Researcher: The target is a PEP-CTERM protein-sorting domain-containing protein from Pseudomonadota: MSKLLRTTAFASMLFAALPAAQAATYSFSGMMDSGSLIGETFTGSFSFDDLGLTGIDLEILDLNSLSLSILGTTYTIANADSTPDVSFLNGSFLGLSYSVTTSTLGFSVIPGFSDTSDAFVAYDKLSGGNIVDGQSGFGSIVYLPVPEPESYAMLLAGLGLIGLVARRRTTAA

The starting design is a 63-residue minibinder: MKILDKLVEKLIEKGVDPEALEEFAKDYRAEMEAKGKNVPDAVVFLRMYKPFRKVIYEELKNQ

This is the structural model for those sequences.
Amino acid sequence: MSKLLRTTAFASMLFAALPAAQAATYSFSGMMDSGSLIGETFTGSFSFDDLGLTGIDLEILDLNSLSLSILGTTYTIANADSTPDVSFLNGSFLGLSYSVTTSTLGFSVIPGFSDTSDAFVAYDKLSGGNIVDGQSGFGSIVYLPVPEPESYAMLLAGLGLIGLVARRRTTAA
Amino acid sequence: MKILDKLVEKLIEKGVDPEALEEFAKDYRAEMEAKGKNVPDAVVFLRMYKPFRKVIYEELKNQ
């Protein structure tokens, strides 16, 4: 009992000492389901600091990083029309809020209203700075949380620490 | 049919006042035009979604 509690507390203290920055990473992908770009796919990822999340009410967080690849081009936060964000409602992820405007495309990633099931994308084709009539459309989007590589590193560090403690106890003989 | 009209319908279905949406779209486009910017409809919708997500949340909370 007491040995297990001390070992657990030591491992917990080591765990608590590692990350000051807790980042969540999501990947996403989708496909246009209407308009002139029907069938075109897009992919991406983003990360944000989730340390301040409470799981209560609407919570809106800025991003640490974002990458969106569509039509052979990759866009980041630097390309955004306005500051992108992610939002949570009562702890449920709603999705990414992001838009980019180029000479040929206006593209928006729009969060869901209750969860990601009604999240979507919308786009306009542009020519000469104007919307090309009849070529706008919508698309679907799916989000997947990406497991943190640090979780594996902390497991391995914990096992290594346990081995070091055991080795110390046997070498004094 | 313009994509923006479809997007506005989604917000109205979630309980957002249609007059508030029309007024926002008019004011936002006027602001952007004064800055010399044409804004795609898909981008206008995201600009509408952001300020109205609190209204949508209040409607869901009362359901």

Where do they meet?

Modeller: Mostly across the target's strands. Binder helix 3 runs from target D124, past I110, to L58 and L89, while helix 1 covers the target aromatics F113, F120 and F138. Structures and outcomes here are all inferred from computational predictions, not measured.

Researcher: What does the first round, A42→V/V43→A/R47→K, do?

Modeller: It greatly improves predicted binding, giving us the current lead. Binder V42 keeps alanine's backbone hydrogen bonds to target S108 and D124, and extends its packing from A122 and Y123 to G106, F107, S108 and D124. Binder A43 eases off target D81, while K47, like the arginine, only grazes target S82. Valine may fill its hollow better, but no change is tested alone.

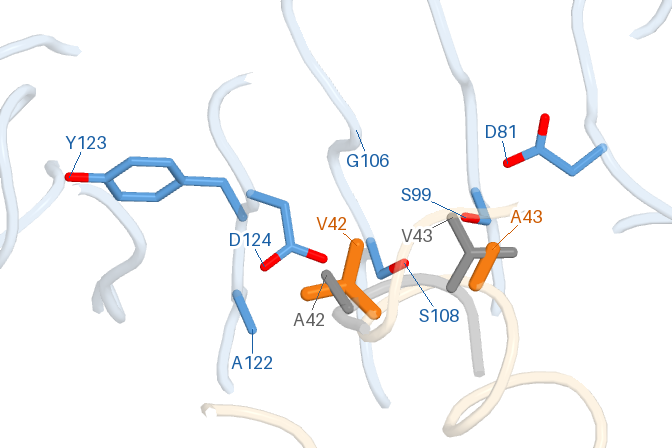
A42→V/V43→A near target D81, G106, S108 and A122, with old side chains gray, new ones orange and target residues blue. Dashes in these pictures mark polar contacts in a single prediction; the text follows the consensus of the predictions, so the two can differ.

Researcher: On that background, what about Y57→F?

Modeller: Predicted binding is improved, and F57 joins the current lead. The ring still rests against target L58, L89 and F113, but loses a hydrogen bond to the F113 backbone. That greasy patch may suit a ring with no hydroxyl to bury.

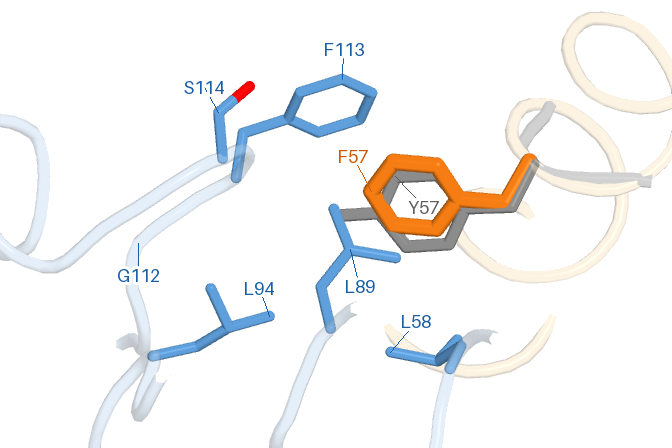
Y57→F among target L58, L89 and F113.

Researcher: And K50→L?

Modeller: Predicted binding is sharply reduced. Lysine forms a salt bridge with target D85 and leans on I60, whereas leucine only brushes D85 and S97. Losing the charge pair is a plausible cost, and the current lead keeps K50.

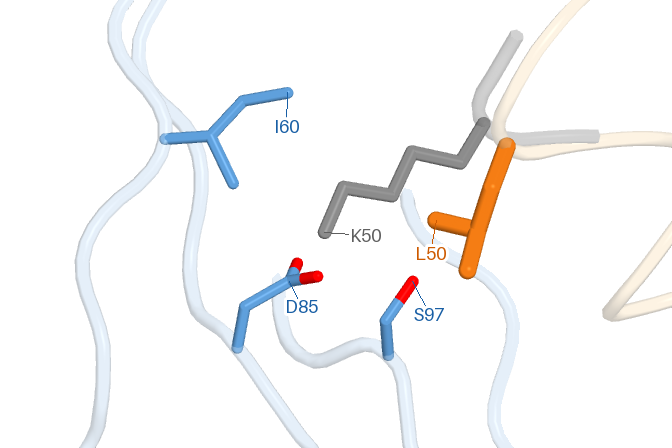
K50→L beside target I60, D85 and S97.

Researcher: How does Y28→F/L46→S/Y49→P fare?

Modeller: Predicted binding is greatly reduced, with no reliable placement of the binder. In the current lead, Y28 has no steady target contact, L46 covers target S97, Y98, S99 and I110, and Y49 meets target I110 and P111. Serine offers less nonpolar surface and proline could distort helix 3, but their effects cannot be separated.

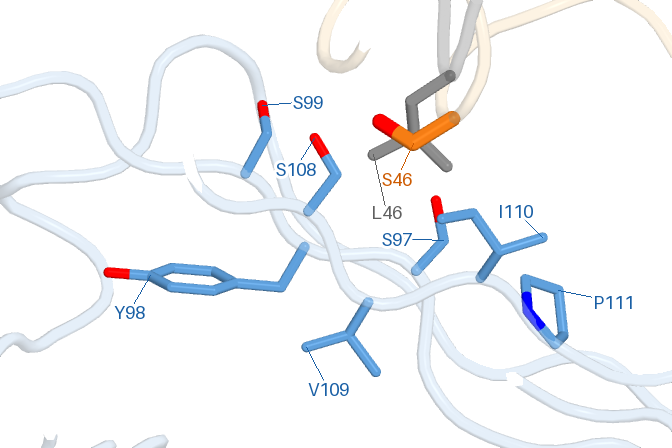
L46→S near target S97, Y98, S99 and I110.

Researcher: What comes of D41→H/F45→M/K54→V?

Modeller: A large reduction in predicted binding. Histidine keeps the backbone hydrogen bond to target D124 while removing a nearby like charge. Methionine retains target I110 and adds F120 and A122, and position 54 stays marginal. Those contacts hardly explain the loss, although binder R53 also lets go of target S87 and F113.

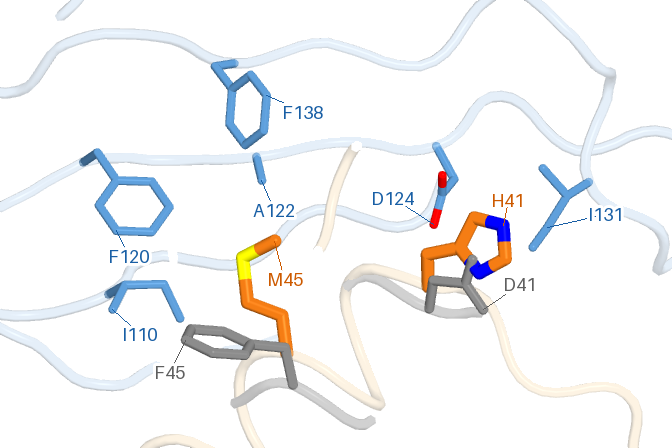
D41→H/F45→M with target I110, F120, A122 and D124.

Researcher: What about F45→L alone?

Modeller: Predicted binding is strongly reduced. Either side chain touches target I110, but with leucine, binder P40 loses target T101 and G106, and binder V42 stops packing against target S108. The aromatic ring may help seat the start of helix 3.

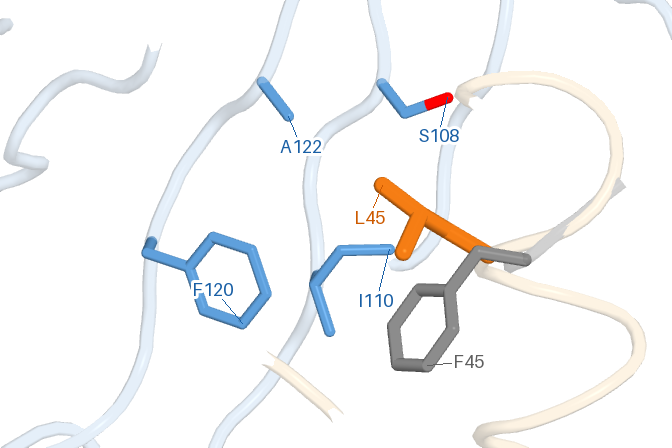
F45→L near target S108, I110 and F120.

Researcher: And I3→L, in helix 1?

Modeller: It reduces predicted binding substantially. Isoleucine lies against target S136, G137 and F138; leucine misses G137. Since the two are equal in size, the position of the branch probably matters.

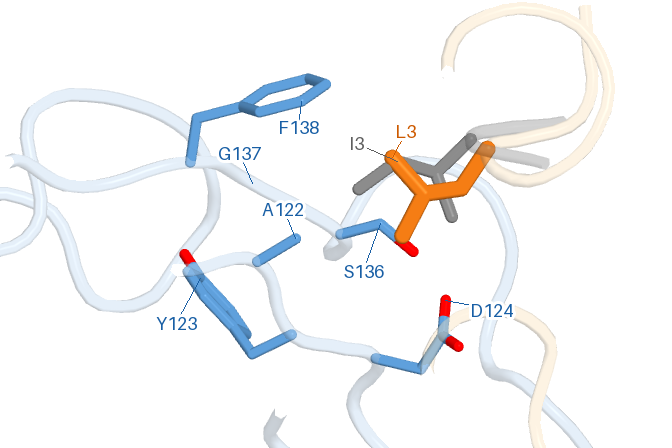
I3→L beside target S136, G137 and F138.

Researcher: What happens with A25→V/L46→S/K50→L?

Modeller: Predicted binding is reduced. Binder position 25, in helix 2, has no steady target contact either way. Serine only skims the target strand that L46 covers, and L50 touches target I60 without the D85 salt bridge. The loss is milder than with K50→L alone, so these effects do not appear to be simply accumulating penalties.

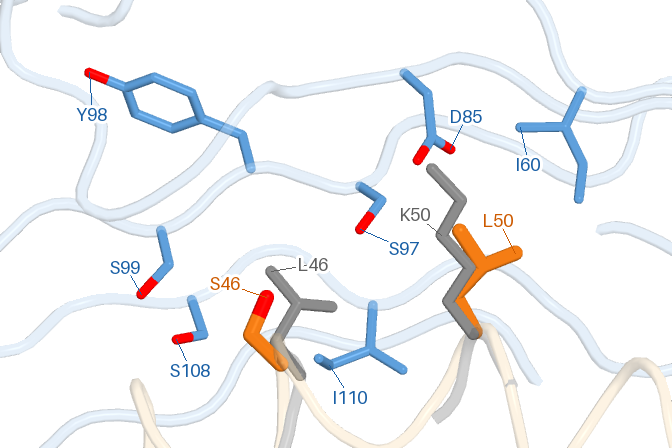
L46→S/K50→L with target I60, D85, Y98 and I110.

Researcher: How about I3→L/K50→L/K54→G?

Modeller: Predicted binding is heavily reduced, and the complex is too uncertain to read new contacts. The round alters the residue lying on target G137, removes the charge facing target D85 and puts flexible glycine in helix 3. The first two changes are each unfavorable alone.

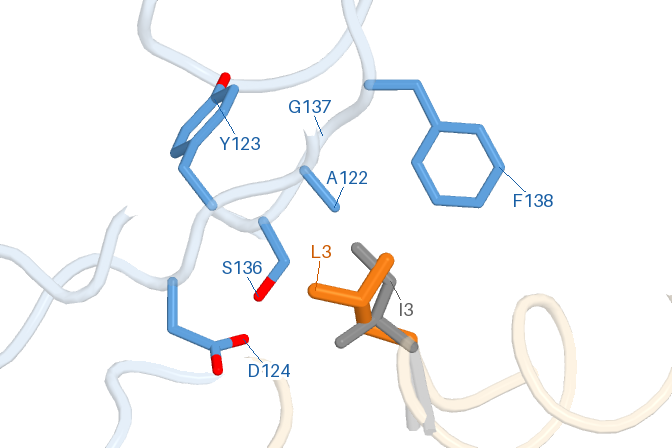
I3→L near target S136, G137 and F138.

Researcher: What does K14→R/V42→F/K61→R give?

Modeller: Greatly reduced predicted binding, without a dependable arrangement. The arginines preserve the charge of binder K14, on target F113, and binder K61, paired with target D57. Phenylalanine may be too bulky for valine's place between target G106 and A122, though this round does not isolate it.

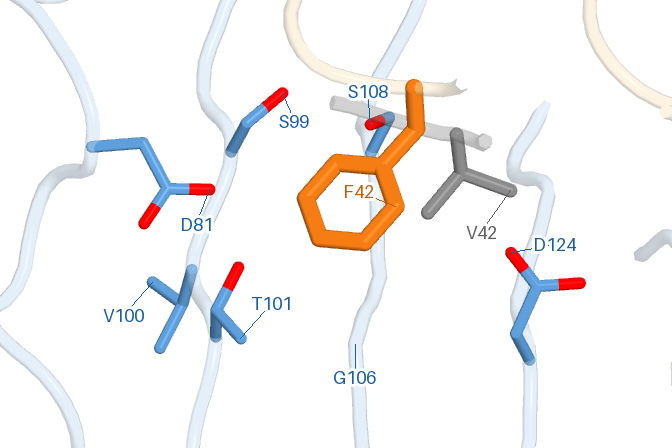
V42→F among target T101, G106, S108 and D124.

Researcher: And L7→W/K50→L/R53→E?

Modeller: Predicted binding is severely reduced, and the binder's position is unresolved. In the current lead, L7 fits against target F120, A122 and F138, while R53 hydrogen bonds to target S87. Tryptophan could crowd the first patch. The other changes replace two positive charges with one negative, which probably suits the region around target D85 poorly.

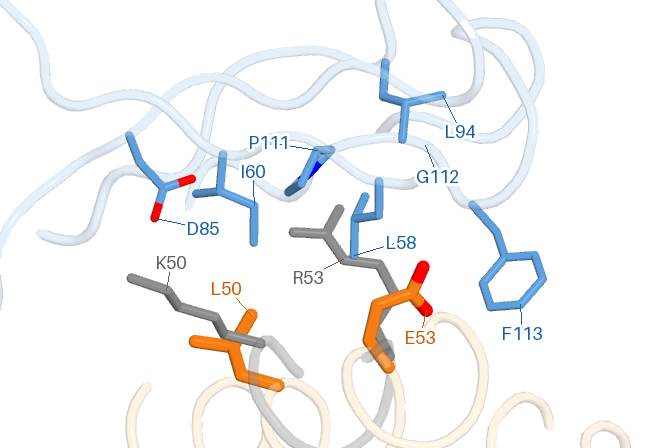
K50→L/R53→E, overlaid on the earlier design's pose, near target I60, D85 and F113.

Researcher: What does K54→G do by itself?

Modeller: It sharply reduces predicted binding and leaves no trustworthy placement. The lysine only grazes target L58 and I60, so direct contacts do not explain this. Glycine may destabilize helix 3 between binder R53 and F57, which both engage the target.

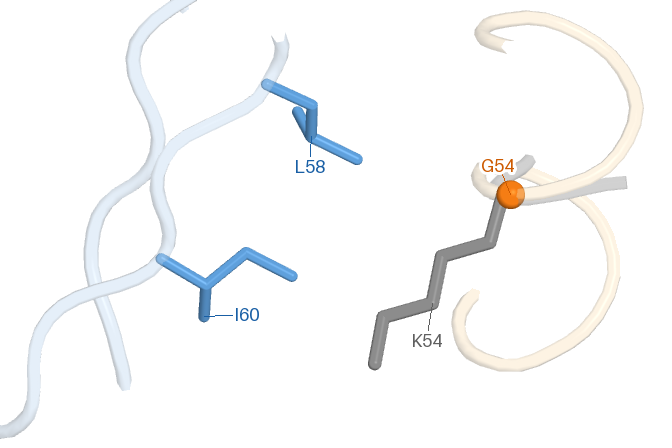
K54→G beside target L58 and I60.

Researcher: How does D41→K/V42→H/A43→V turn out?

Modeller: Predicted binding is much reduced. Binder K41 keeps the backbone bond to target D124 but loses I131, and binder V43 makes only glancing contact. Histidine retains valine's contacts and adds hydrogen bonds to target T101, F107 and S108, while binder P40 loses target T101 and G106. Burying a polar ring may cost more than its bonds repay, though any of the changes could contribute.

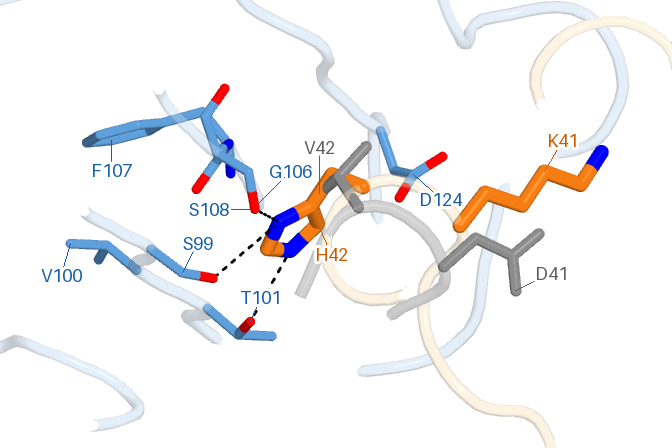
D41→K/V42→H with target T101, F107, S108 and D124.

Researcher: What about K14→L?

Modeller: The reduction in predicted binding is large. Both residues sit against target F113, so the contacts offer no explanation. A more hydrophobic side chain is not automatically a better partner for an aromatic ring.

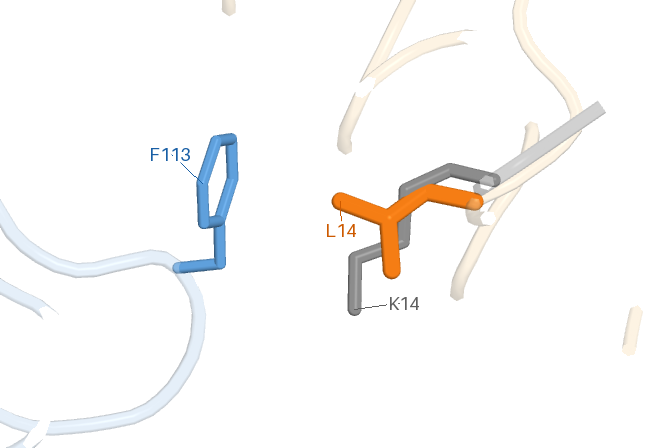
K14→L next to target F113.

Researcher: And Y49→K/K50→L/F57→L?

Modeller: Predicted binding is greatly reduced, and no clear binding mode emerges. The binder gives up the tyrosine on target I110 and P111, the lysine paired with D85, and the ring against L58, L89 and F113. Several supports along helix 3 are probably weakened together.

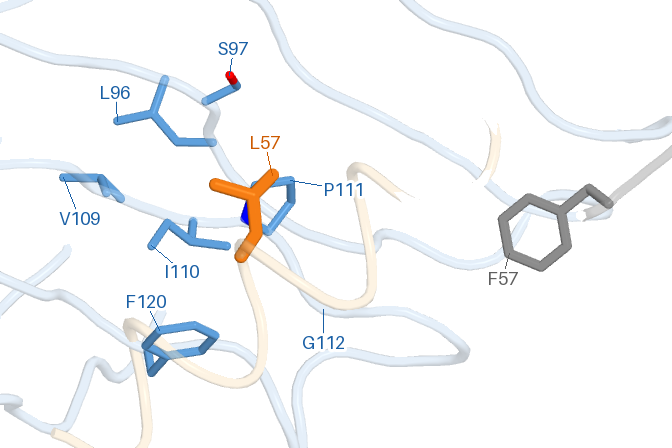
F57→L, overlaid on the earlier design's pose, with target I110, P111, G112 and F120.

Researcher: What is the effect of A43→L?

Modeller: Strongly reduced predicted binding. Alanine lightly touches target D81, S99, T101 and S108. Leucine presses on D81, while binder V42 and L46 lose packing with target S108 and S97, respectively. The added bulk may prop its neighbors away from the sheet.

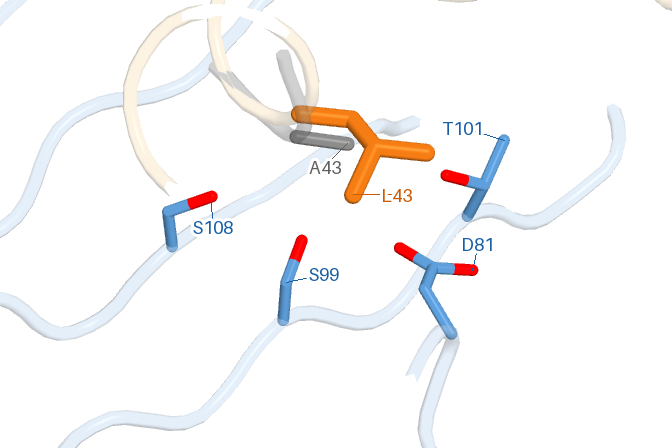
A43→L near target D81, S99, T101 and S108.

Researcher: And I3→V?

Modeller: Predicted binding is reduced by a wide margin. Like leucine, valine keeps target S136 and F138 but misses G137. Binder L46 and Y49 also lose target I110. The position seems to need both isoleucine's branching and its reach.

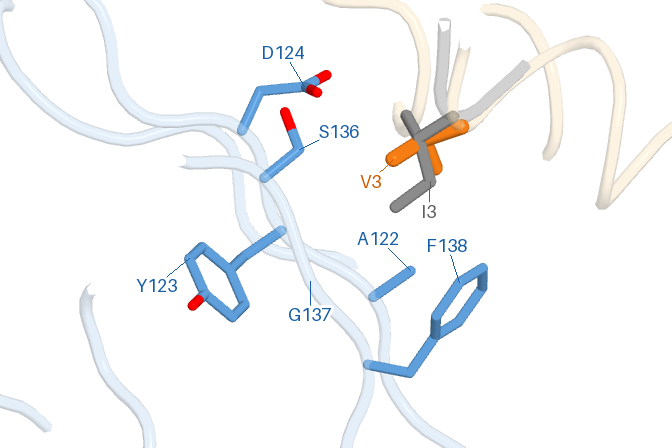
I3→V beside target S136, G137 and F138.

Researcher: Which design is best overall?

Modeller: The one carrying A42→V/V43→A/R47→K/Y57→F, with a confidently modelled interface and predicted binding greatly improved over the start: MKILDKLVEKLIEKGVDPEALEEFAKDYRAEMEAKGKNVPDVAVFLKMYKPFRKVIFEELKNQ

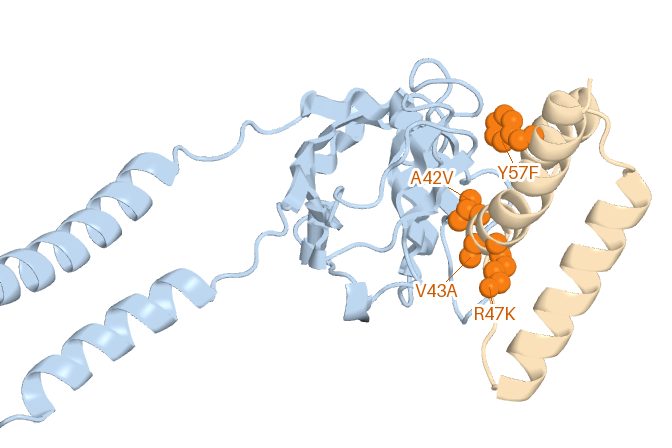
The final complex, with the target pale blue, the binder pale orange and side chains differing from the start as orange spheres.

Researcher: So what does this target want from a binder?

Modeller: The predictions favor a closely seated helix 3. It begins with backbone hydrogen bonds to target S108 and D124, a compact nonpolar V42 and a small A43. Binder F45, L46 and Y49 then surround target I110, with the clearest evidence for an aromatic ring at 45. Farther along, they favor a positive K50 opposite target D85, and phenylalanine over tyrosine at binder position 57, against target L58, L89 and F113. Binder R53 and K61 supply polar contacts, though neither is tested alone.

On helix 1, the preferences are isoleucine at 3, along target S136 to F138, and lysine at 14, beside target F113. The predictions argue against leucine at binder position 43, glycine at 54 and, less directly, large rings at 42 or proline at 49. Extra contacts alone are a poor guide, especially when neighboring residues lose theirs.